The starting design is an 85-residue minibinder that lays two of its helices against a putative endonuclease from Dinghuibacter silviterrae.

Target sequence: MDTGKTGEILAADYYRSRGFNVLELNWRHSYYEIDLVAAGEGVLHVVEVKTRRGGSYGFPEESIDHRKLYRLMKAGVRYQQQHPQWKRIQYDVLSIRLHAGAPPEYFLIEDVYA

Starting binder: MFISEEEFFNSKEFKRGEKEFERLLRRELKENPGESPLLISRRIKRAIKKRLIREFNGRLSPEILQKIENILFEIFYNIVEEMER

Predicted structure:
């Protein structure tokens, strides 16, 4: 299983373990893509999942490029239009670092443009 | 009681905020080329949103607040793409 598919599975488990209902994995519509869509407490979470293997522990300069955030937000708006019961939407970035022989590291940036 | 979306987005307060966002963003991007454009945009958006919340005295619904953010982000993205052309 490649790095991207491993990260998506881990991301789904991450959100489920925190009480979210995972609604979509790898949602695609036209040229729009969302890695993960989850719902909790009446809020839709549209999530970008970033996965990498190895390297130094930690996430010292973790962020999101504004072009990637733009694409994520455009996709989130499209998803919301197709599921109009969701009145509140939040954009998150979940970064995952995989380590051979050790547990993954997680770093969540919640509500990026808030 | 929340203001309607139609009334809010046609209001002089929102239209002024939208124009001010664009003006301040262009200025700050030019004056701060080493700072993240996203952080600049977020700072300006927060200030404008705070003023709009105050001006409408609790009448801005969560849905309107979400749409304000979407509209201002769209303006931000278009300005940055224009300036990087």
């Amino acid at each position: 299983m490649d790095t991207g598919k491993t990260g998506e599975i881990l991301a789904a488990d991450y959100y489920r373990s925190r009480g979210f209902n995972v609604l979509e994995l790898n949602w695609r519509h036209s040229y729009y893509e969302i890695d993960l869509v989850a719902a909790g407490e009446g809020v839709l979470h549209v999530v970008e999942v970033k996965t990498r293997r190895g390297g130094s522990y930690g996430f010292p300069e973790e962020s999101i490029d504004h072009r990637k955030l733009y694409r994520l937000m455009k996709a989130g708006v499209r998803y919301q239009q197709q599921h109009p019961q969701w009145k509140r939407i939040q954009y998150d970035v979940l970064s995952i670092r995989l380590h051979a022989g050790a547990p993954p590291e997680y770093f969540l940036i919640e509500d990026v443009y808030a | 009681m929340f203001i309607s979306e139609e009334e809010f987005f046609n209001s002089k307060e929102f239209k002024r905020g939208e124009k001010e966002f664009e003006r301040l963003l262009r200025r700050e991007l030019k004056e701060n080329p080493g700072e993240s454009p996203l952080l600049i945009s977020r700072r300006i958006k927060r200030a404008i949103k705070k003023r709009l919340i105050r001006e409408f005295n609790g009448r801005l619904s969560p849905e309107i607040l979400q749409k304000i953010e979407n509209i201002l982000f769209e303006i931000f993205y278009n300005i940055v793409e224009e300036m990087e052309r």

All structures and outcomes here are model predictions, untested by experiment. Target residues are always labelled as such, and all others belong to the binder.

On helix 3, L38, S41, R42, K45 and R46 gather around the target's C-terminal V112, Y113 and A114. Helix 4 follows a target helix, with F73, F76, Y77 and V80 covering target H66, R67, L69, Y70 and M73. E74 pairs with target K74, and E81 and E84 with target R67. Near the start of helix 4, P62, E63 and Q66 meet target K87, R88 and I89. Each variant is made from the best design so far, the baseline, and compared with it.

E81Q with E84D is predicted to diminish binding. The neutral Q81 gives up the salt bridge to target R67, while the shorter D84 keeps its own. The lost charge pair is the likelier cause, although the swaps are not separated.

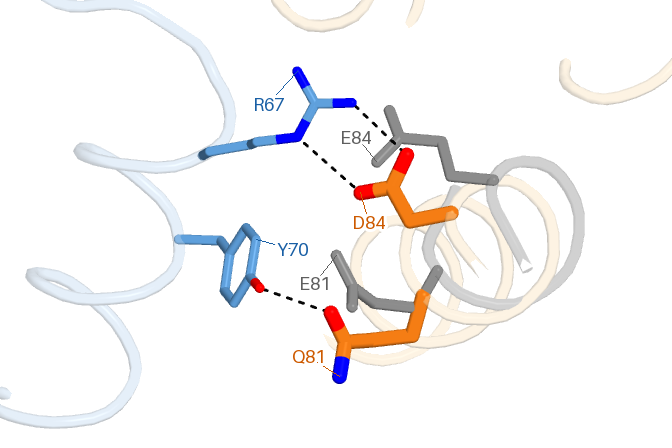
E81Q and E84D near target R67 and Y70, with the old binder laid onto the new pose, old side chains gray, new ones orange and target residues blue. Dashes in these pictures mark polar contacts in a single prediction; the discussion ignores those that don't recur across predictions.

E74R is predicted to be strongly damaging. E74 hydrogen-bonds to target Y70, rests against it and pairs with target K74, whereas the arginine variant cannot be placed reliably. A positive charge beside that lysine plausibly turns attraction into repulsion.

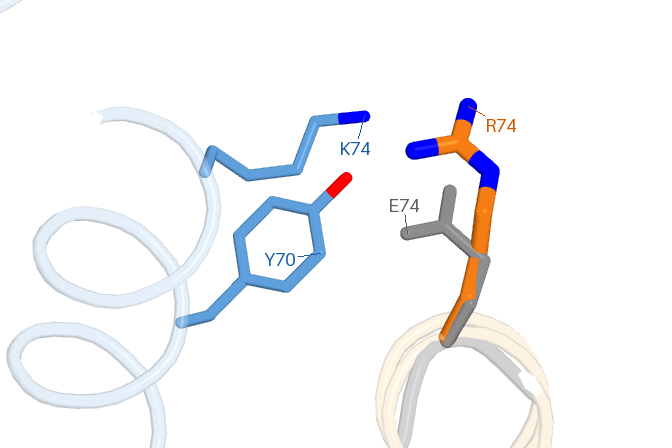
E74R laid onto the baseline pose, beside target Y70 and K74.

F73Y comes out far behind in the prediction. The ring still sits among target L69, Y70, M73 and Y113, and its new hydroxyl bonds to the backbone of target H66. Burying a polar group in this largely hydrophobic patch may cost more than the bond returns.

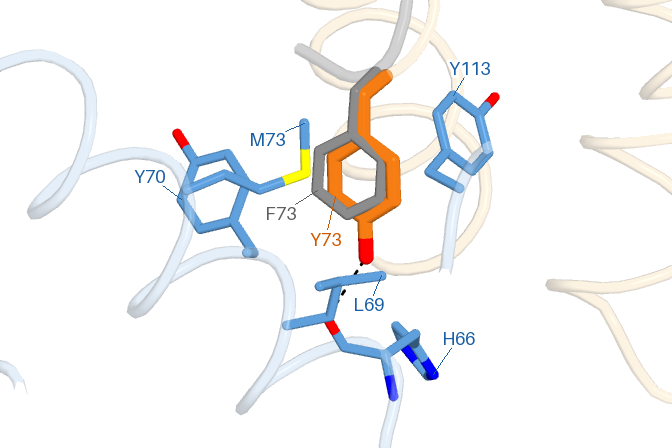
F73Y among target H66, L69, Y70, M73 and Y113.

F76A is expected to hurt badly. Alanine removes the ring that leans on target H66, and the model no longer settles on a binding mode. A methyl group may be too small to support this part of the interface.

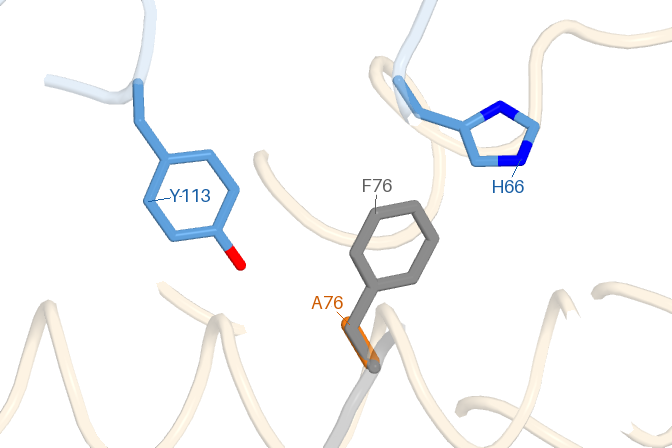
F76A on the baseline pose, with target H66 and Y113.

Y77H is predicted to boost binding and joins the baseline. Tyrosine touches target H66, R67 and Y70; histidine keeps only target Y70, while P37 gains contact with target H66. The smaller ring may let the binder settle more comfortably against the target helix.

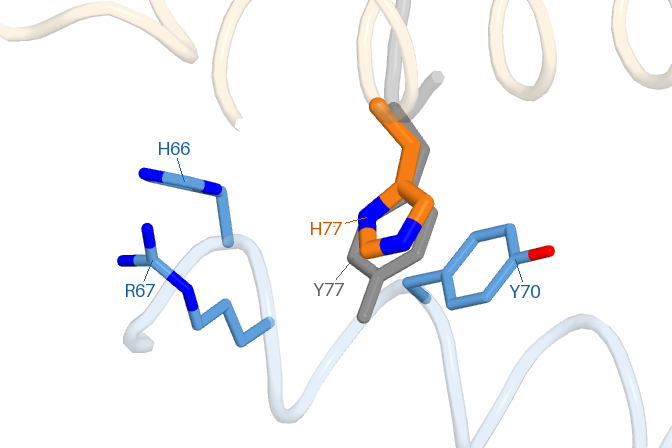
Y77H beside target H66, R67 and Y70.

Together, R42F, Q66H and F73I are predicted to be highly deleterious, and the pose becomes uncertain. In the baseline, R42 bonds to the backbone of target V112, Q66 bonds to target Q80 and the backbone of target I89, and F73 fills the hydrophobic patch. With three regions altered, no single swap can be blamed.

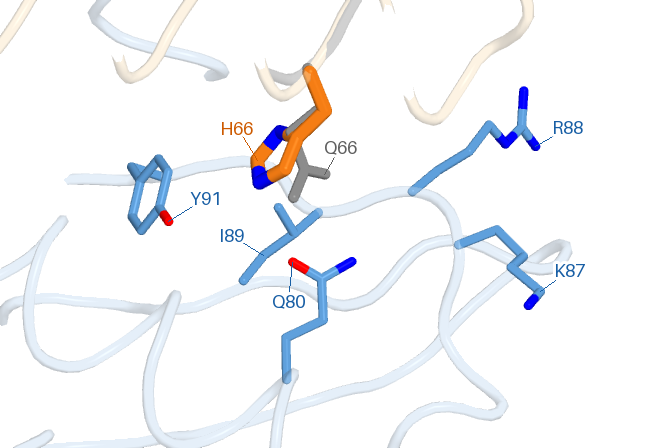
Q66H on the baseline pose, near target Q80, K87, R88 and I89.

The variant with E63P and F76Y falls far behind in the prediction. E63 had rested on target K87 and F76 on target H66, but the new complex has no dependable arrangement. Proline could distort the start of helix 4, or the added hydroxyl could fit poorly.

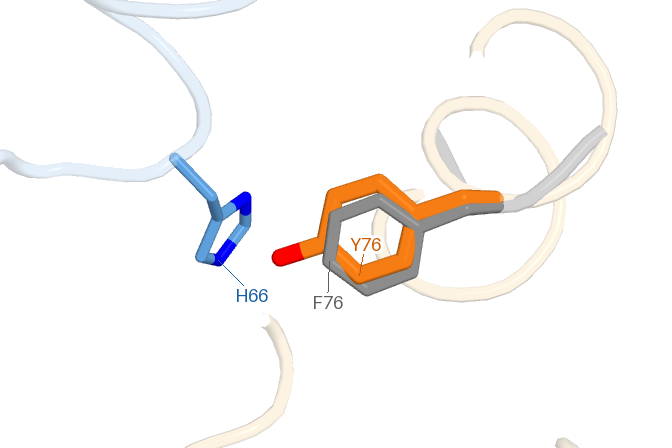
F76Y on the baseline pose, next to target H66.

Combining R46H, H77F and E81R is expected to hurt severely. The swaps replace the residues that bond to the backbone of target A114, touch target Y70 and pair with target R67, and no clear pose emerges. An arginine facing target R67 is one plausible source of trouble.

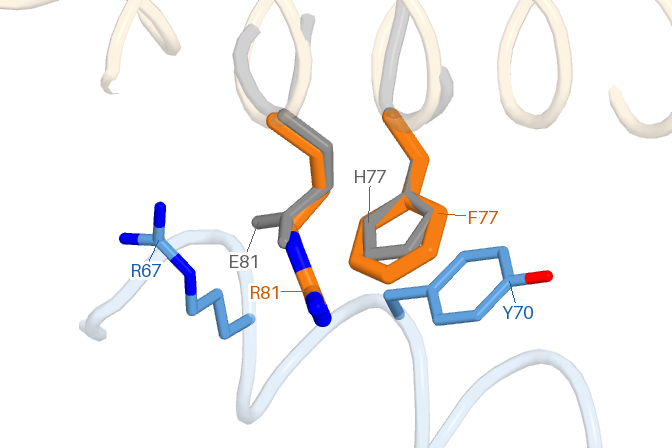
H77F and E81R on the baseline pose, with target R67 and Y70.

F76L with E84I is predicted to diminish binding sharply. The ring against target H66 and one acid paired with target R67 both go, leaving the binder's placement unresolved. Either loss could matter.

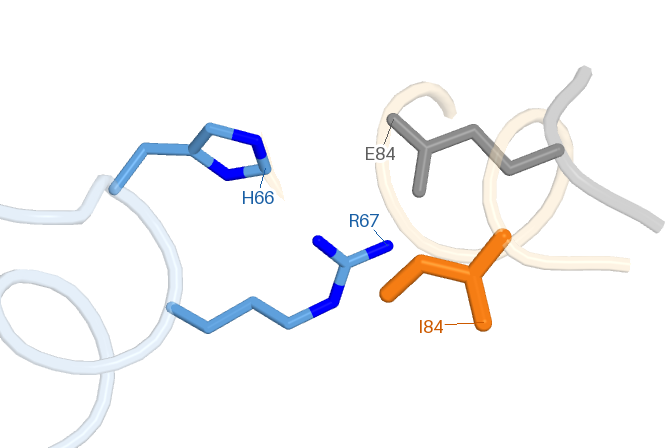
E84I on the baseline pose, near target H66 and R67.

S41D plus L72Y is predicted to be very damaging. D41 keeps serine's hydrogen bond and contact with target Y113, and position 72 only grazes that tyrosine before and after. Elsewhere, R42 slips off target Y113 and Q66 loses its bond to target Q80. These modest shifts do not fully explain the drop, though an acid near the target's terminal carboxylate may be unwelcome.

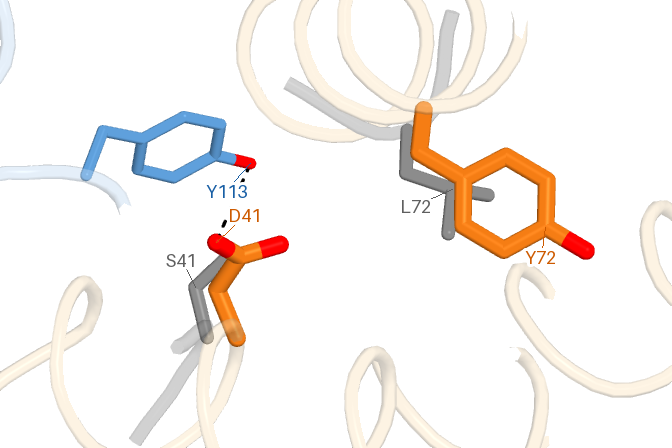
S41D and L72Y around target Y113.

The prediction puts L38E, E74K and E84M together far behind, with no trustworthy pose. L38 had made hydrophobic contact with target L69 and Y113, E74 had bonded to target Y70, and E84 had paired with target R67. Charging the first site, reversing the second and neutralizing the third could each contribute.

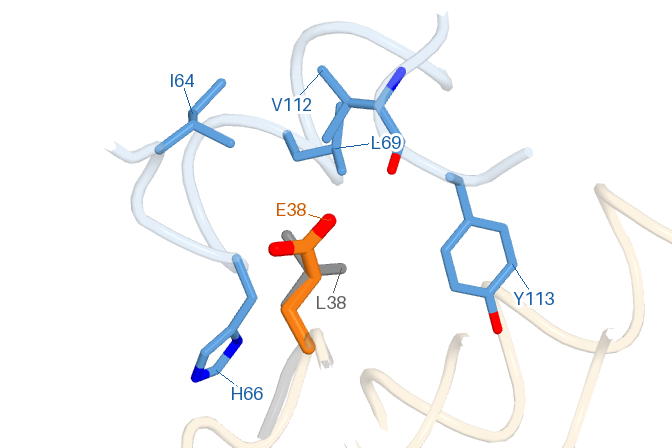
L38E on the baseline pose, near target H66, L69, V112 and Y113.

V80M is predicted to be strongly deleterious. Methionine still touches target H66, but P37 loses its contact there and Q66 its bond to target Q80. The longer side chain may nudge the binder out of its seat.

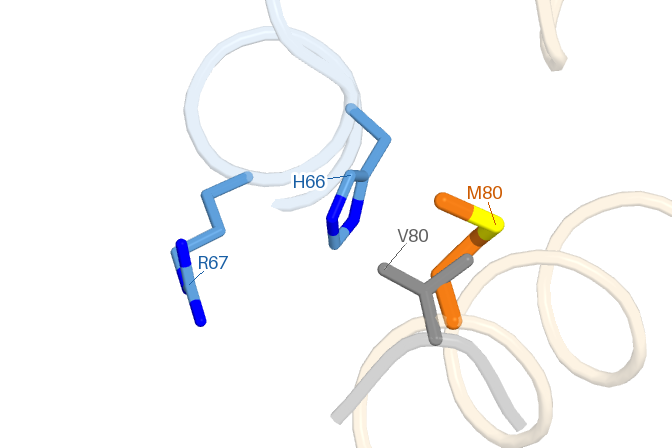
V80M beside target H66 and R67.

F2D with H77F is expected to hurt. Position 2, in a loop, has no lasting target contact in either form. F77 touches target H66, R67 and Y70, as the original tyrosine did, while P37 parts from target H66 and Q66 from target Q80. This fits a preference for a smaller ring at 77, although an effect of D2 cannot be excluded.

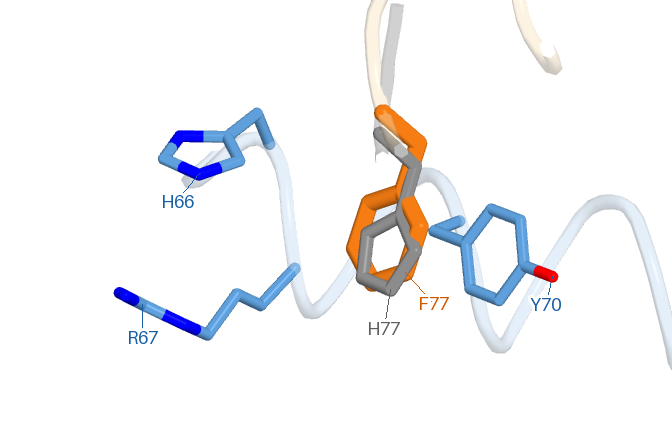
H77F against target H66, R67 and Y70.

R42K with R46N is predicted to be advantageous, and both swaps are carried forward. K42 keeps the bond to the backbone of target V112 and the contact with target Y113, but releases target A114. N46 merely brushes target A114, where arginine had bonded to the backbone. The contacts do not explain the gain.

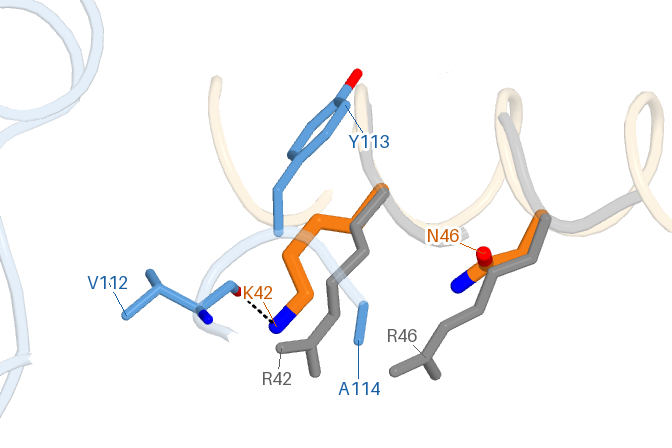
R42K and R46N along target V112, Y113 and A114.

K45A is predicted to diminish binding greatly. Lysine lies against target Y113 and donates a hydrogen bond to its backbone; with alanine, the model finds no convincing pose. The long, amine-tipped side chain appears important for holding the target's tail.

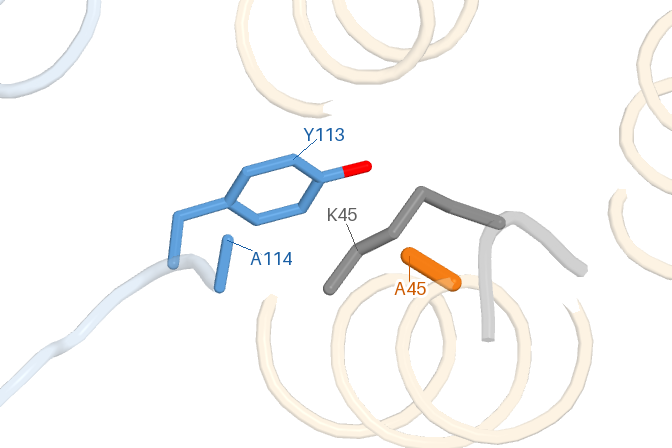
K45A on the baseline pose, with target Y113 and A114.

E18K is predicted to be neutral, and the baseline keeps E18. Neither side chain at this helix 2 position steadily reaches the target, which probably explains why the charge reversal matters so little.

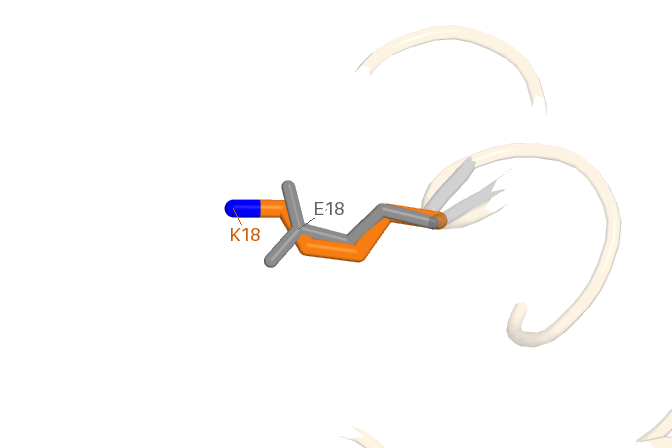
E18K, with no target residue near enough to draw.

P62I, N70F and F76H together are predicted to be beneficial, and all enter the baseline. N70 only skims target M73 and V77, whereas F70 nestles among target Y70, M73, K74 and V77. I62 and H76 touch target R88 and H66, respectively, more lightly than their predecessors.

The surrounding interface shifts too. Q66 trades its bond to target Q80 for one to the backbone of target K87, F73 reaches target H66, and H77 hydrogen-bonds to that same histidine. L38 leaves target L69, and E63 loosens from target K87. The new hydrophobic packing at 70 is an attractive explanation, but this variant does not isolate it.

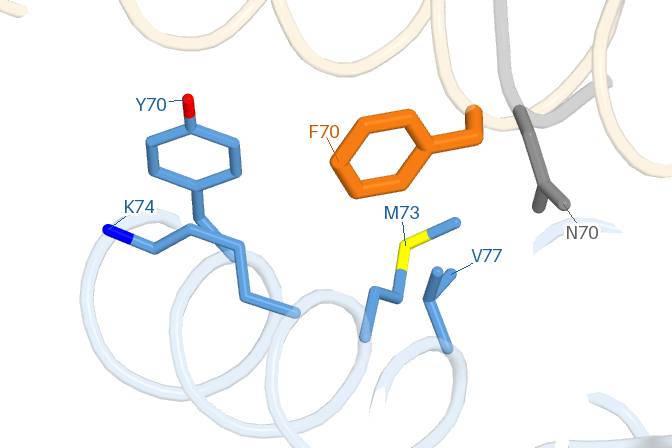
N70F among target Y70, M73, K74 and V77.

F70K comes out far behind in the prediction. Lysine retains contact with target V77 and bonds to target Q80, but abandons target Y70, M73 and K74. Q66 also loses its bond to target K87, and H77 its hold on target H66 and R67. This single swap suggests that broad hydrophobic coverage here is worth more than an added polar bond.

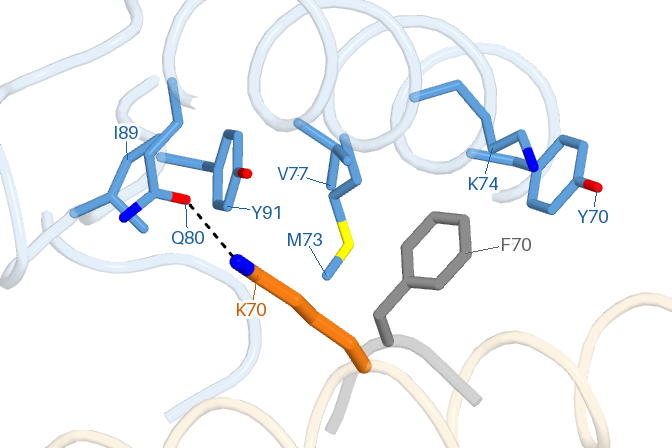
F70K near target Y70, M73, K74, V77 and Q80.

E63D, L72G and E84K in combination are predicted to be severely damaging, and the docking becomes unreliable. E63 and L72 have only glancing target contacts, while E84 bonds to target H66 and pairs with target R67. Lysine could repel that arginine, and glycine could destabilize helix 4.

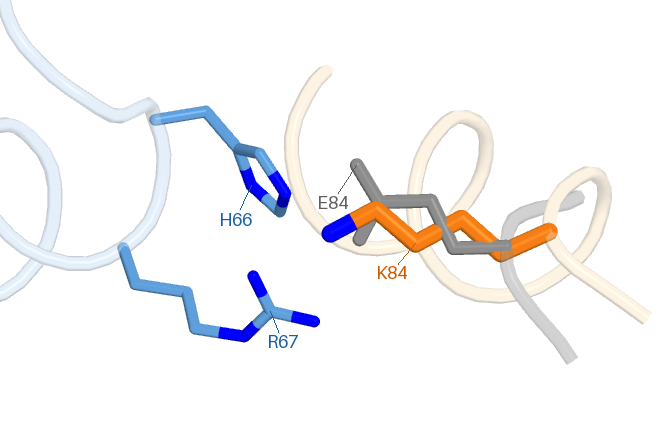
E84K on the baseline pose, beside target H66 and R67.

The best design overall carries R42K, R46N, P62I, N70F, F76H and Y77H. It comes out far ahead of the start in the prediction, with a confidently modelled interface.

Final binder: MFISEEEFFNSKEFKRGEKEFERLLRRELKENPGESPLLISKRIKNAIKKRLIREFNGRLSIEILQKIEFILFEIHHNIVEEMER

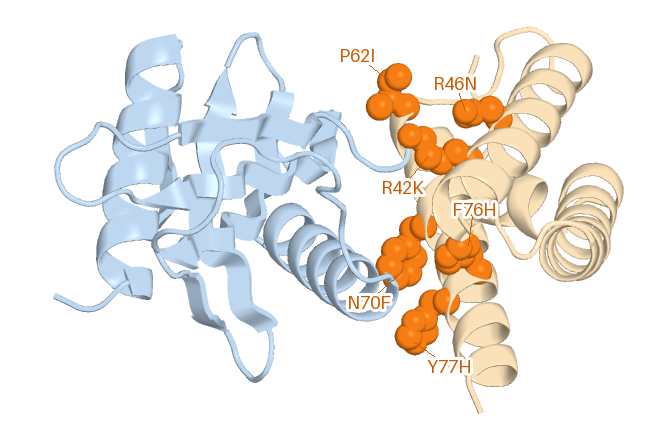
The whole final complex, with the target pale blue, the binder pale orange and side chains that differ from the start as orange spheres.

The predictions favor a hydrophobic center on helix 4, with phenylalanines at 70 and 73 covering the surface around target Y70 and M73. Beside it, they favor compact side chains, H77 and V80, near target H66. The preferred polar rim is acidic: E74 bonds to target Y70, and E81 and E84 pair with target R67. At the other end of the helix, Q66 bonds to the backbone of target K87 and I89. On helix 3, the favored design holds target Y113 between hydrophobic L38, small polar S41 and the lysines at 42 and 45, which also bond to the tail's backbone.

Single swaps argue against a hydroxyl on the ring at 73, lysine at 70, arginine at 74, a longer side chain at 80, and alanine at 45 or 76, although histidine at 76 is accommodated in the best design. With less certainty, the combined swaps also advise against removing or reversing the negative charges facing target R67, and against placing acids beside target Y113.